# Fitting a nanobody to quercetin 2,3-dioxygenase

The starting design was a nanobody set against a largely hydrophobic run of β-strands in quercetin 2,3-dioxygenase from Enterobacterales. Every structure and binding effect described here was inferred by computation, and none was observed in an experiment.

Target sequence, possibly a single domain of the enzyme: MRLRAAQLVLSPDAREGSLKVFQDMTLSRWALKKDEQSVYPIQAERRVWIQVVHGNVSINGHKAGSSDAFAIWDETALSIHADEDSEILLFDLPPV

Starting nanobody: QVQLQESGGGLVQAGGSLRLSCAASGSTSSIFAMGWYRQAPGKQRELVAVIAGGLIIYADSVKGRFTISRDNAKNTVYLQMDSLRPEDTAVYYCNAKTSGRDMGQYWGQGTQVTVSS

In silico complex, binder last:
Amino acid sequence: MRLRAAQLVLSPDAREGSLKVFQDMTLSRWALKKDEQSVYPIQAERRVWIQVVHGNVSINGHKAGSSDAFAIWDETALSIHADEDSEILLFDLPPV
Amino acid sequence: QVQLQESGGGLVQAGGSLRLSCAASGSTSSIFAMGWYRQAPGKQRELVAVIAGGLIIYADSVKGRFTISRDNAKNTVYLQMDSLRPEDTAVYYCNAKTSGRDMGQYWGQGTQVTVSS
């Protein structure tokens, strides 16, 4: 349930007030409160890169803290849980 | 592969300024984000700034003092560091994130910044 925690910031068509990029990607900025849970569906074999700006999160059971980043592929959804108040960047990237 | 080369580090007195540069070469068309991280002795590498498209994010500790910018034509990012403090002393690393088959991230060799009090 995406919701109030996430804001679309970059997109190929500048939708939802986001800035235009010239790549097939979106970037959303997520502000999560401690213990907040959210699900991000991944479309059509797309891949995701997560950058933790600050805080601590668990993504599909994998913990990540401030400044950590990791790539996600071969998933159809991300279950995102904030272990602390957290800010993350979620890059939605094209399939191979 | 992507290769990153940092430059511009050095010794500076507190309150001074430095400008770091990072040139990307190689297979640069898949880069979707670039940024700067730093690592002080005995500490974990921490995010300083990220630039992706028109988005720029700074760590709270550097906001208002550091400015990241990018020369799109040269695949080069810069970090202008003003009002430097001794706690900014660290090795600064350029980072690039790539999409596609070889999705991953790449790091430069690092450039030392030392801020004396």
């Amino acid at each position: 349930m995406r919701l109030r925690a996430a804001q679309l910031v970059l997109s190929p068509d500048a939708r939802e007030g986001s800035l235009k990029v010239f790549q097939d990607m979106t970037l959303s900025r997520w502000a999560l409160k401690k213990d907040e849970q959210s699900v991000y569906p991944i479309q059509a074999e797309r891949r995701v890169w997560i950058q933790v700006v600050h805080g601590n999160v668990s993504i599909n059971g994998h913990k990540a803290g401030s400044s950590d980043a990791f790539a996600i592929w071969d998933e159809t959804a991300l279950s995102i849980h904030a272990d602390e108040d957290s800010e993350i960047l979620l890059f939605d990237l094209p399939p191979v | 592969q992507v290769q990153l080369q940092e430059s511009g580090g050095g010794l500076v007195q507190a309150g001074g300024s430095l400008r770091l540069s990072c040139a990307a070469s190689g297979s640069t068309s898949s880069i979707f984000a670039m940024g700067w991280y730093r690592q002080a002795p005995g500490k974990q590498r921490e995010l300083v700034a990220v630039i992706a498209g028109g988005l720029i994010i700074y760590a709270d500790s550097v906001k208002g003092r550091f400015t990241i910018s990018r020369d799109n034509a040269k695949n080069t990012v810069y970090l202008q560091m003003d009002s430097l403090r001794p706690e900014d002393t660290a090795v600064y690393y350029c980072n690039a994130k790539t999409s596609g088959r070889d999705m991953g991230q790449y790091w430069g060799q690092g450039t030392q910044v030392t801020v004396s009090s």

Residues are numbered sequentially along each chain, without an antibody numbering scheme. All three of the nanobody's binding loops, or CDRs, met the target. In CDR1, Phe32 lay against the target's Trp49, Phe91 and Leu93. In CDR2, Leu55 covered the target's Val9, Leu10 and Leu27, while CDR3 gathered Lys97, Met103 and Gln105 around target Trp49. The framework joined in too, with hydrogen bonds from Tyr37 to target Gln51 and, through backbone, from Leu47 to target Ser67.

Each variant was made from the best design so far, called the incumbent. Mutations always refer to the nanobody.

## 1. Lys97Leu

Lys97 in CDR3 rested against the target's Trp49, and this variant replaced it with leucine. The result was far inferior by the score, and no reliable binding pose emerged. Lysine's long, flexible chain and positive tip can both suit an aromatic ring, which a branched, neutral leucine may have been unable to match.

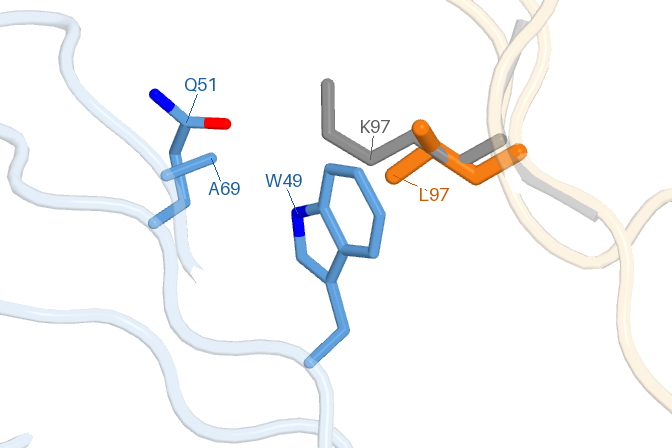
Lys97Leu, with the old side chain in gray, the new one in orange, and target residues Trp49, Gln51 and Ala69 in blue. Throughout, dashed lines are the polar contacts of just the one model drawn; only those that persist from model to model count as bonds in the text.

## 2. Lys97Gly + Gly104Leu

This pair removed the Lys97 side chain from target Trp49 and added one at Gly104, which only grazed that ring. By the score, it was far inferior to the incumbent. The nanobody could not be placed with confidence. Losing the lysine or crowding the loop could each have been responsible.

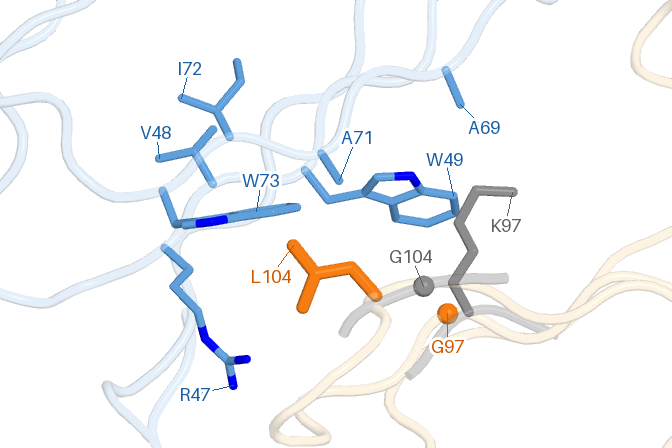
Lys97Gly + Gly104Leu near target residues including Arg47, Trp49, Ala71 and Trp73.

## 3. Leu55Glu + Gln105Lys

Leu55, on the target's Val9, Leu10 and Leu27, became glutamate, and Gln105, on target Trp49, became lysine. The variant was inferior by the score. Both new residues kept those neighbors, and Glu55 added a salt bridge to target Arg29. Burying a charge on a hydrophobic patch may have cost more than the bridge returned, though neither mutation was tested alone.

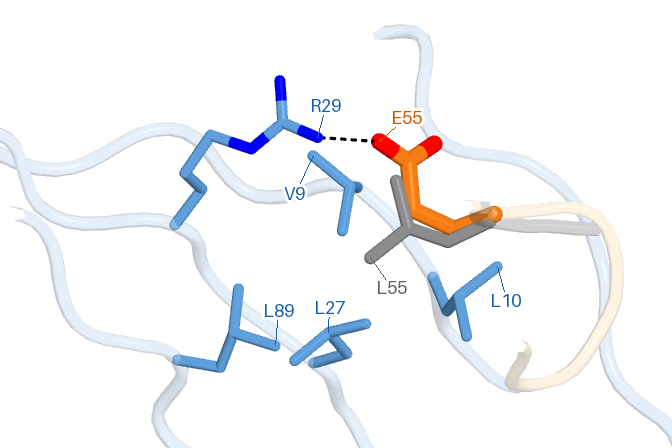
Leu55Glu with the target's Val9, Leu10, Leu27, Arg29 and Leu89.

## 4. Phe32Trp

Phe32, nestled among the target's Trp49, Phe91 and Leu93, was enlarged to tryptophan. This proved far inferior by the score and left the pose uncertain. The site probably had room for a single ring but not for a fused pair.

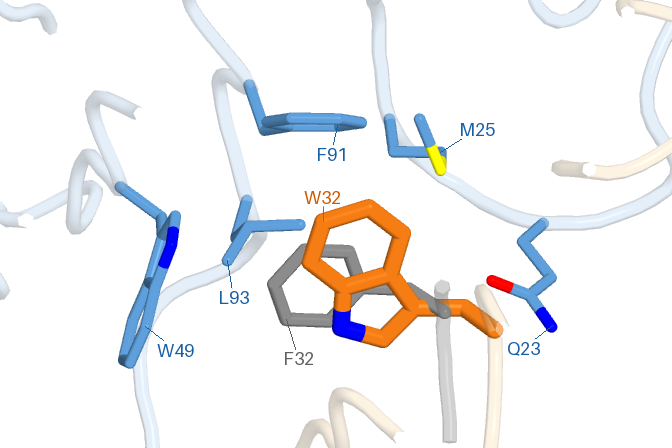
Phe32Trp among the target's Gln23, Met25, Trp49, Phe91 and Leu93.

## 5. Ser99Gly

Ser99 in CDR3 leaned on target Leu93 and was trimmed to glycine. The score rated the variant far inferior. Gly99 made no consistent contact with the target, and its extra backbone freedom may also have loosened the loop.

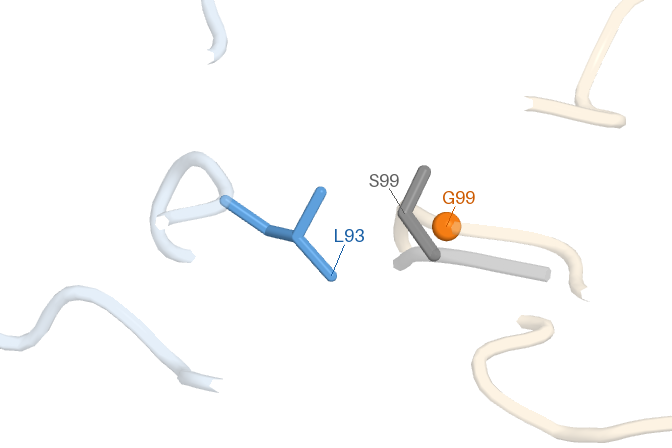
Ser99Gly beside the target's Leu93.

## 6. Gly54Trp

Gly54 in CDR2, which just brushed the target's Leu10 and Leu19, became tryptophan. The variant came out far inferior by the score, with no dependable pose. Glycine permits tight turns that other residues resist, so it may have mattered to the loop's shape despite making little contact.

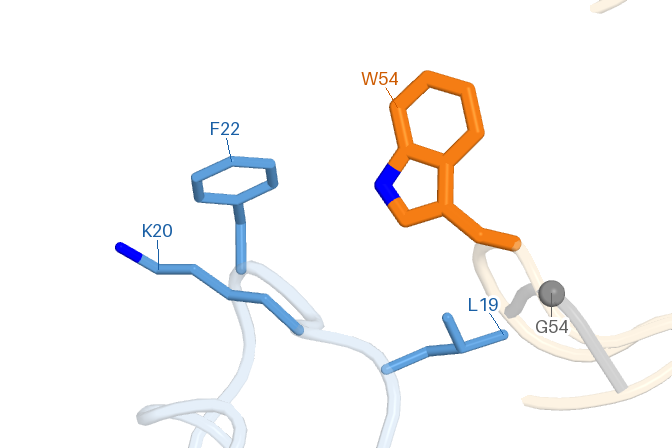
Gly54Trp near the target's Leu19, Lys20 and Phe22.

## 7. Arg101Gly

Arg101 reached Val96 at the end of the target chain, and this mutation removed its side chain. By the score, the change was inferior. Gly101 and the nanobody's Ser99 both gained backbone hydrogen bonds to target Arg47, but these apparently did not make up for the missing arginine.

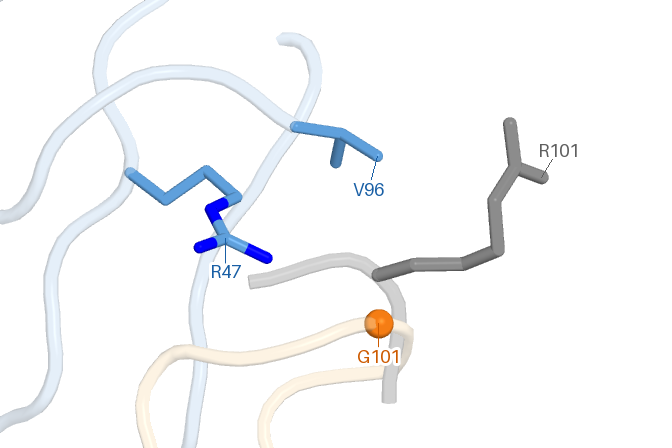
Arg101Gly with the target's Arg47 and Val96.

## 8. Arg101Glu

The same arginine on target Val96 was next given the opposite charge. Glutamate was also inferior by the score. It still lay against Val96 and formed no salt bridge with the target's nearby Arg47, and the contacts do not explain the decline.

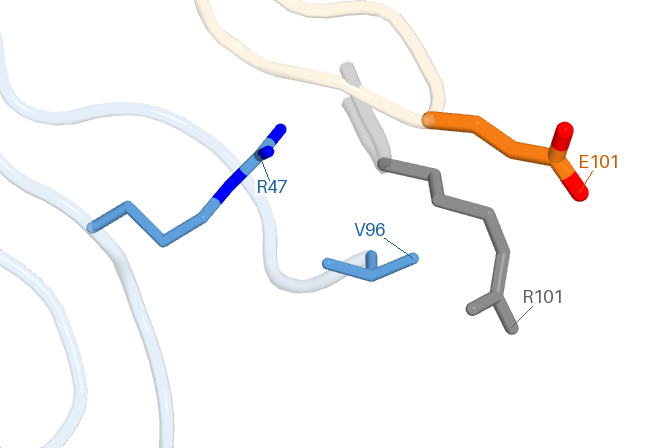
Arg101Glu with the target's Arg47 and Val96.

## 9. Gly54Asp + Ile57Tyr

In CDR2, aspartate replaced Gly54, at the fringe of target Leu10 and Leu19, and tyrosine replaced Ile57, which touched target Arg29, Val53 and Leu89. Together they were far inferior by the score. Asp54 stayed peripheral, while Tyr57 left Leu89 and hydrogen-bonded to target Glu87. Losing the glycine may again have disturbed the turn, but the tyrosine could share the blame.

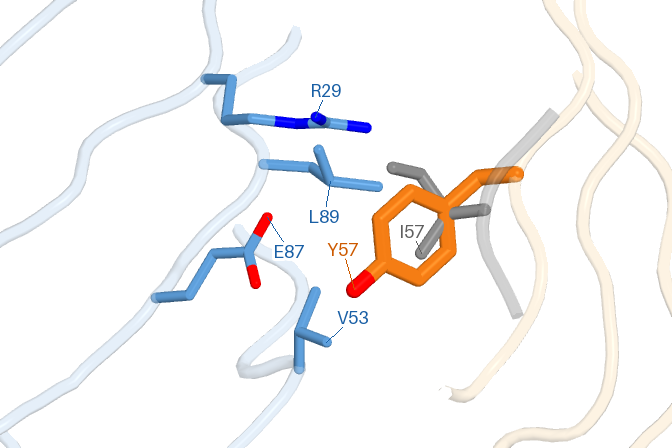
Ile57Tyr among the target's Arg29, Val53, Glu87 and Leu89.

## 10. Ser99Ile + Arg101Ser

Ser99, on target Leu93, grew to isoleucine, while Arg101, on target Val96, shrank to serine. The outcome was far inferior by the score. Ile99 spread across the target's Gln23, Leu93 and Pro94, whereas Ser101 hardly reached Val96. Wider contact at position 99 did not rescue the pair, perhaps because the loop was better shaped by serine there.

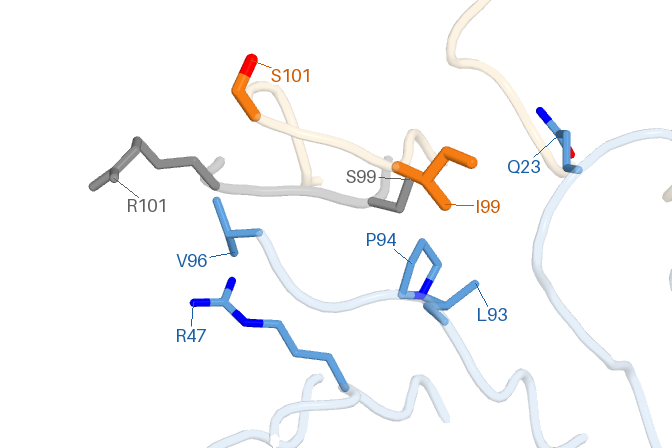
Ser99Ile + Arg101Ser with the target's Gln23, Arg47, Leu93, Pro94 and Val96.

## 11. Gly100Pro

Gly100, in faint contact with the target's Arg47 and Val96, was exchanged for proline. This was inferior to the incumbent by the score. Pro100 met target Pro94 and gained a backbone hydrogen bond to Arg47, so the penalty may have come from the constraint that proline puts on a loop.

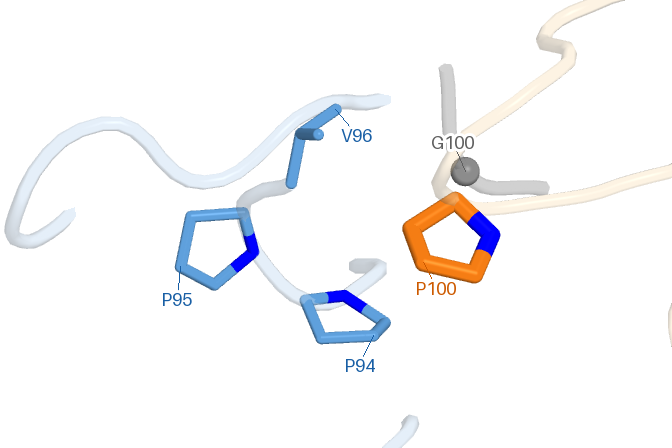
Gly100Pro beside the target's Pro94, Pro95 and Val96.

## 12. Ala33Ser

Ala33 in CDR1 sat against target Phe91, and serine added a hydroxyl group to it. The score judged this inferior. The contact survived, which suggests that a polar group was less welcome beside the ring than a plain methyl.

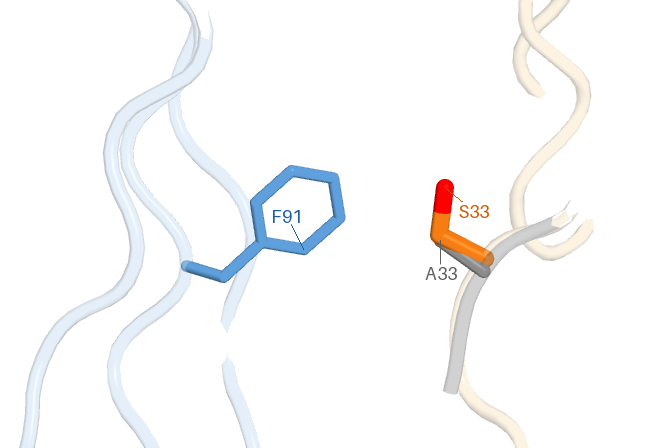
Ala33Ser against the target's Phe91.

## 13. Phe32Ser + Gly100Tyr

Serine replaced Phe32 amid target Trp49, Phe91 and Leu93, and tyrosine replaced Gly100, which skimmed target Arg47 and Val96. The combination was far inferior by the score and yielded no trustworthy pose. Emptying the aromatic site is a plausible cause, although bulk in CDR3 may have contributed.

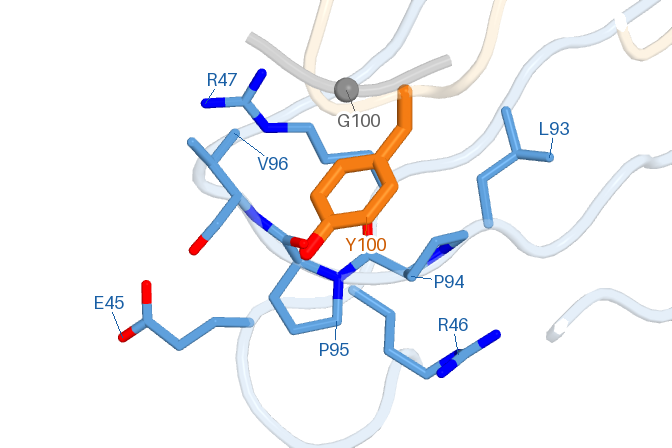
Gly100Tyr, with the variant laid onto the incumbent's pose, near target residues including Arg47, Leu93 and Val96.

## 14. Ser99Asp + Gly104Ser

Ser99, against target Leu93, became aspartate, and Gly104, at the edge of target Trp49, became serine. By the score, this variant was far inferior. Asp99 traded the Leu93 contact for a backbone hydrogen bond to target Arg47, and Ser104 remained marginal. Elsewhere, the nanobody's Ile31 and Leu47 lost their backbone bonds to target Gln23 and Ser67, hinting that the whole binder had shifted.

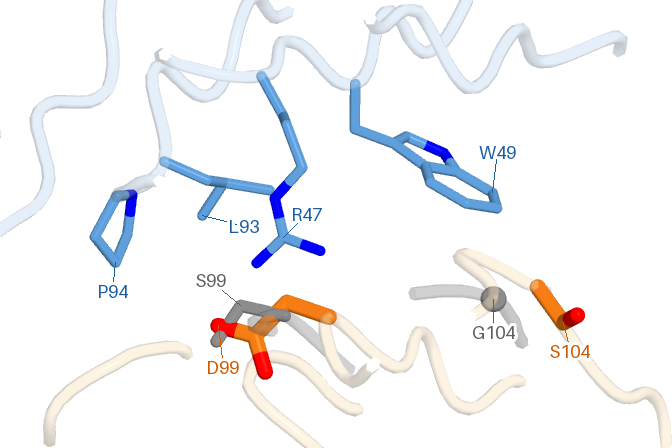
Ser99Asp + Gly104Ser with the target's Arg47, Trp49, Leu93 and Pro94.

## 15. Leu55Trp

Leu55, on the target's Val9, Leu10 and Leu27, was enlarged to tryptophan. The variant was superior by the score and became the incumbent. Trp55 kept those contacts and extended to target Arg29 and Leu89, probably covering the hydrophobic patch more fully.

Other contacts rearranged as well. The nanobody's Tyr37 and Arg45 took over from its Leu47 at target Ser67, and its Ile31 lost the backbone bond to target Gln23.

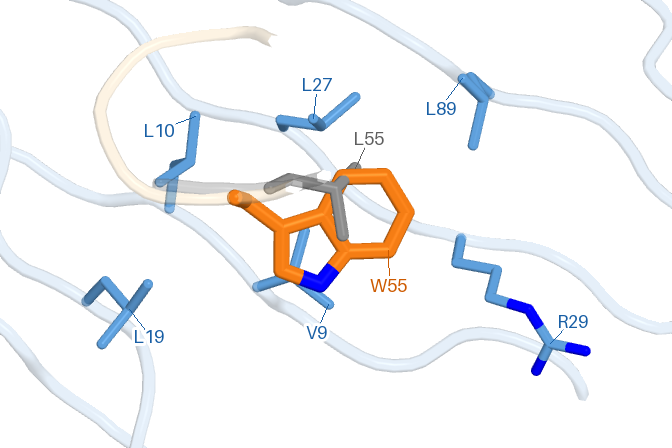
Leu55Trp with the target's Val9, Leu10, Leu19, Leu27, Arg29 and Leu89.

## 16. Phe32Tyr + Gly53Pro

With Trp55 carried forward, Phe32 gained a hydroxyl among target Trp49, Phe91 and Leu93, while Gly53, lightly touching target Leu10 and Val21, became proline. The pair was far inferior by the score, and its placement was unresolved. A buried hydroxyl or a distorted CDR2 could account for this.

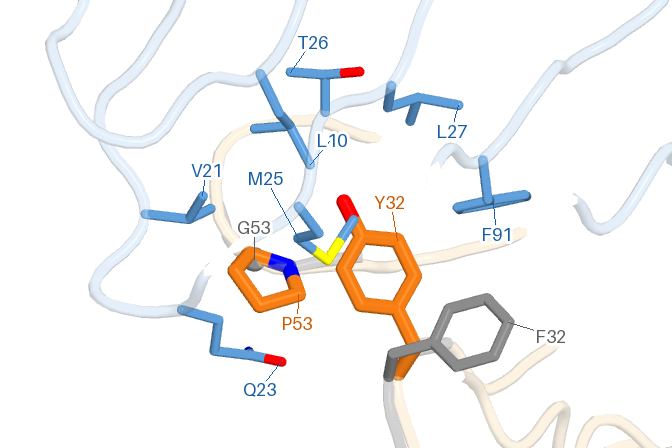
Phe32Tyr + Gly53Pro, laid onto the incumbent's pose, near target residues including Leu10, Val21, Met25 and Phe91.

## 17. Lys97Leu alongside Trp55

In the new incumbent, Lys97 contacted the target's Trp49 and Gln51 and hydrogen-bonded to the latter. Changing it to leucine was once more far inferior by the score. Leu97 kept Trp49 but lost Gln51, and the framework contacts partly reverted to their starting pattern. Hydrophobic contact alone seemed insufficient at this position.

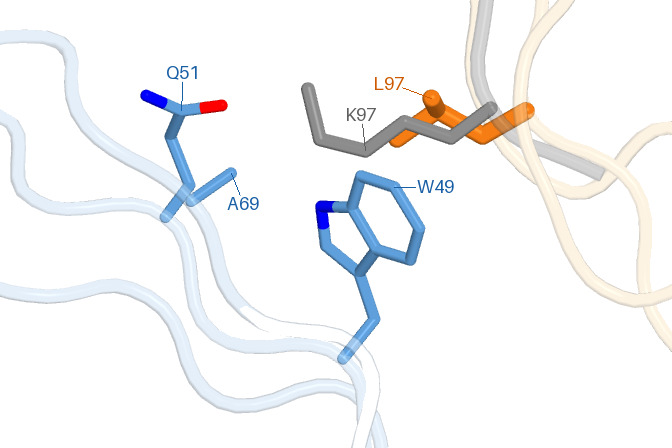
Lys97Leu with the target's Trp49, Gln51 and Ala69.

## 18. Gln105Ser

Gln105, another neighbor of target Trp49, was shortened to serine. The score placed the variant as inferior. Ser105 still touched the ring, though perhaps less extensively, and the framework's hold changed around target Ser67 and slipped from target Val53.

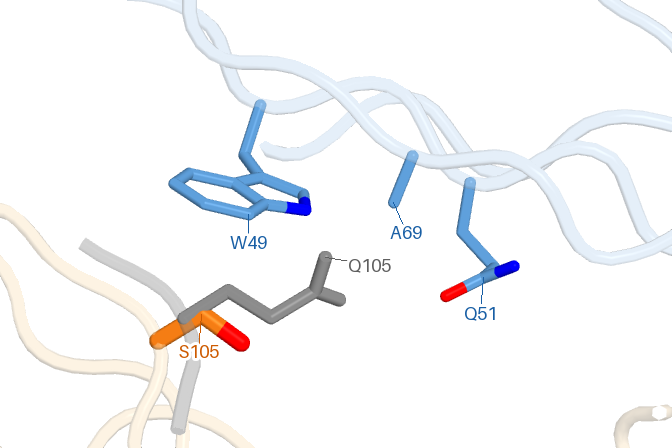
Gln105Ser near the target's Trp49, Gln51 and Ala69.

## 19. Trp55Phe + Ile57Thr

Trp55, spanning target Val9, Leu10, Leu27, Arg29 and Leu89, became phenylalanine, and Ile57, on target Val53 and Leu89, became threonine. This pair was superior by the score, and both mutations were kept. Phe55 held the same patch apart from Arg29, while Thr57 only skimmed the surface.

The nanobody's Ile31 and Leu47 regained their backbone bonds to target Gln23 and Ser67. Smaller CDR2 side chains may have let the original seating return while keeping a ring on the patch, but neither mutation can be credited alone.

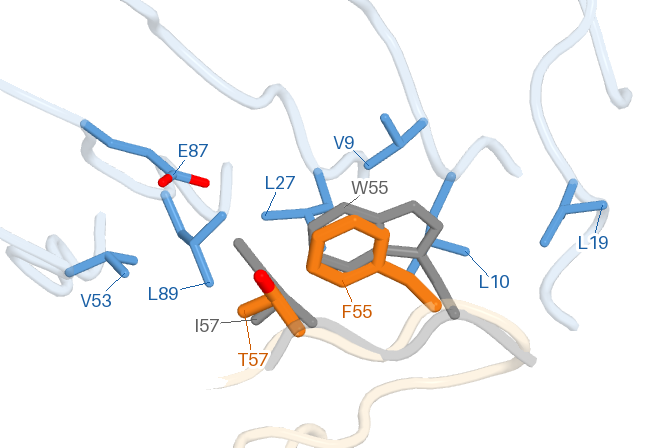
Trp55Phe + Ile57Thr with target residues including Val9, Leu10, Leu27, Val53 and Leu89.

## What the target wants from a binder

The best design differed from the start by Leu55Phe + Ile57Thr. It was far superior to the start by the score, with a confidently predicted interface.

Final nanobody: QVQLQESGGGLVQAGGSLRLSCAASGSTSSIFAMGWYRQAPGKQRELVAVIAGGFITYADSVKGRFTISRDNAKNTVYLQMDSLRPEDTAVYYCNAKTSGRDMGQYWGQGTQVTVSS

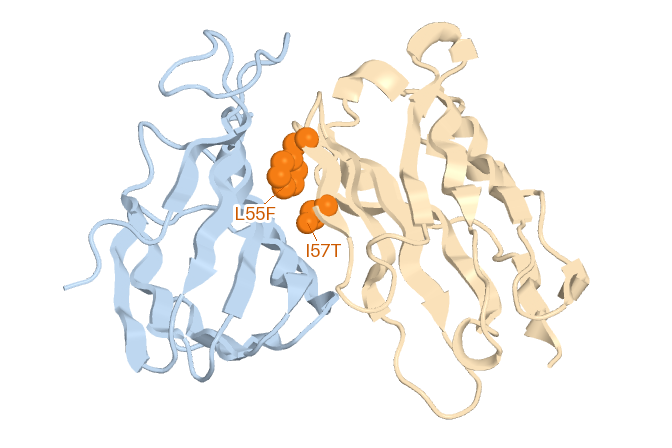
The final complex, with the target in pale blue, the nanobody in pale orange, and the side chains from Leu55Phe + Ile57Thr as orange spheres.

The predictions favored a close nonpolar fit around the target's Trp49, Phe91 and Leu93, supplied by phenylalanine at nanobody position 32 and alanine at 33. On the patch formed by target Val9, Leu10, Leu27 and Leu89, they preferred an aromatic ring at position 55, with phenylalanine next to Thr57 the best combination tried. In CDR3 they favored the long, polar-tipped Lys97 and Gln105 beside target Trp49, a small Ser99 against target Leu93, and arginine at 101 for reasons that remained unclear. The nanobody's Tyr37, Leu47 and Met103 also formed part of the interface but were never varied.

The predictions argued against resizing Phe32, adding polarity at Ala33 or replacing Lys97. Every variant that replaced a loop glycine at 53, 54, 100 or 104 also lost ground, although only 54 and 100 were tested alone. New hydrogen bonds or a salt bridge often appeared in inferior variants, so they were a poor reason to give up hydrophobic fit or a loop's freedom to bend.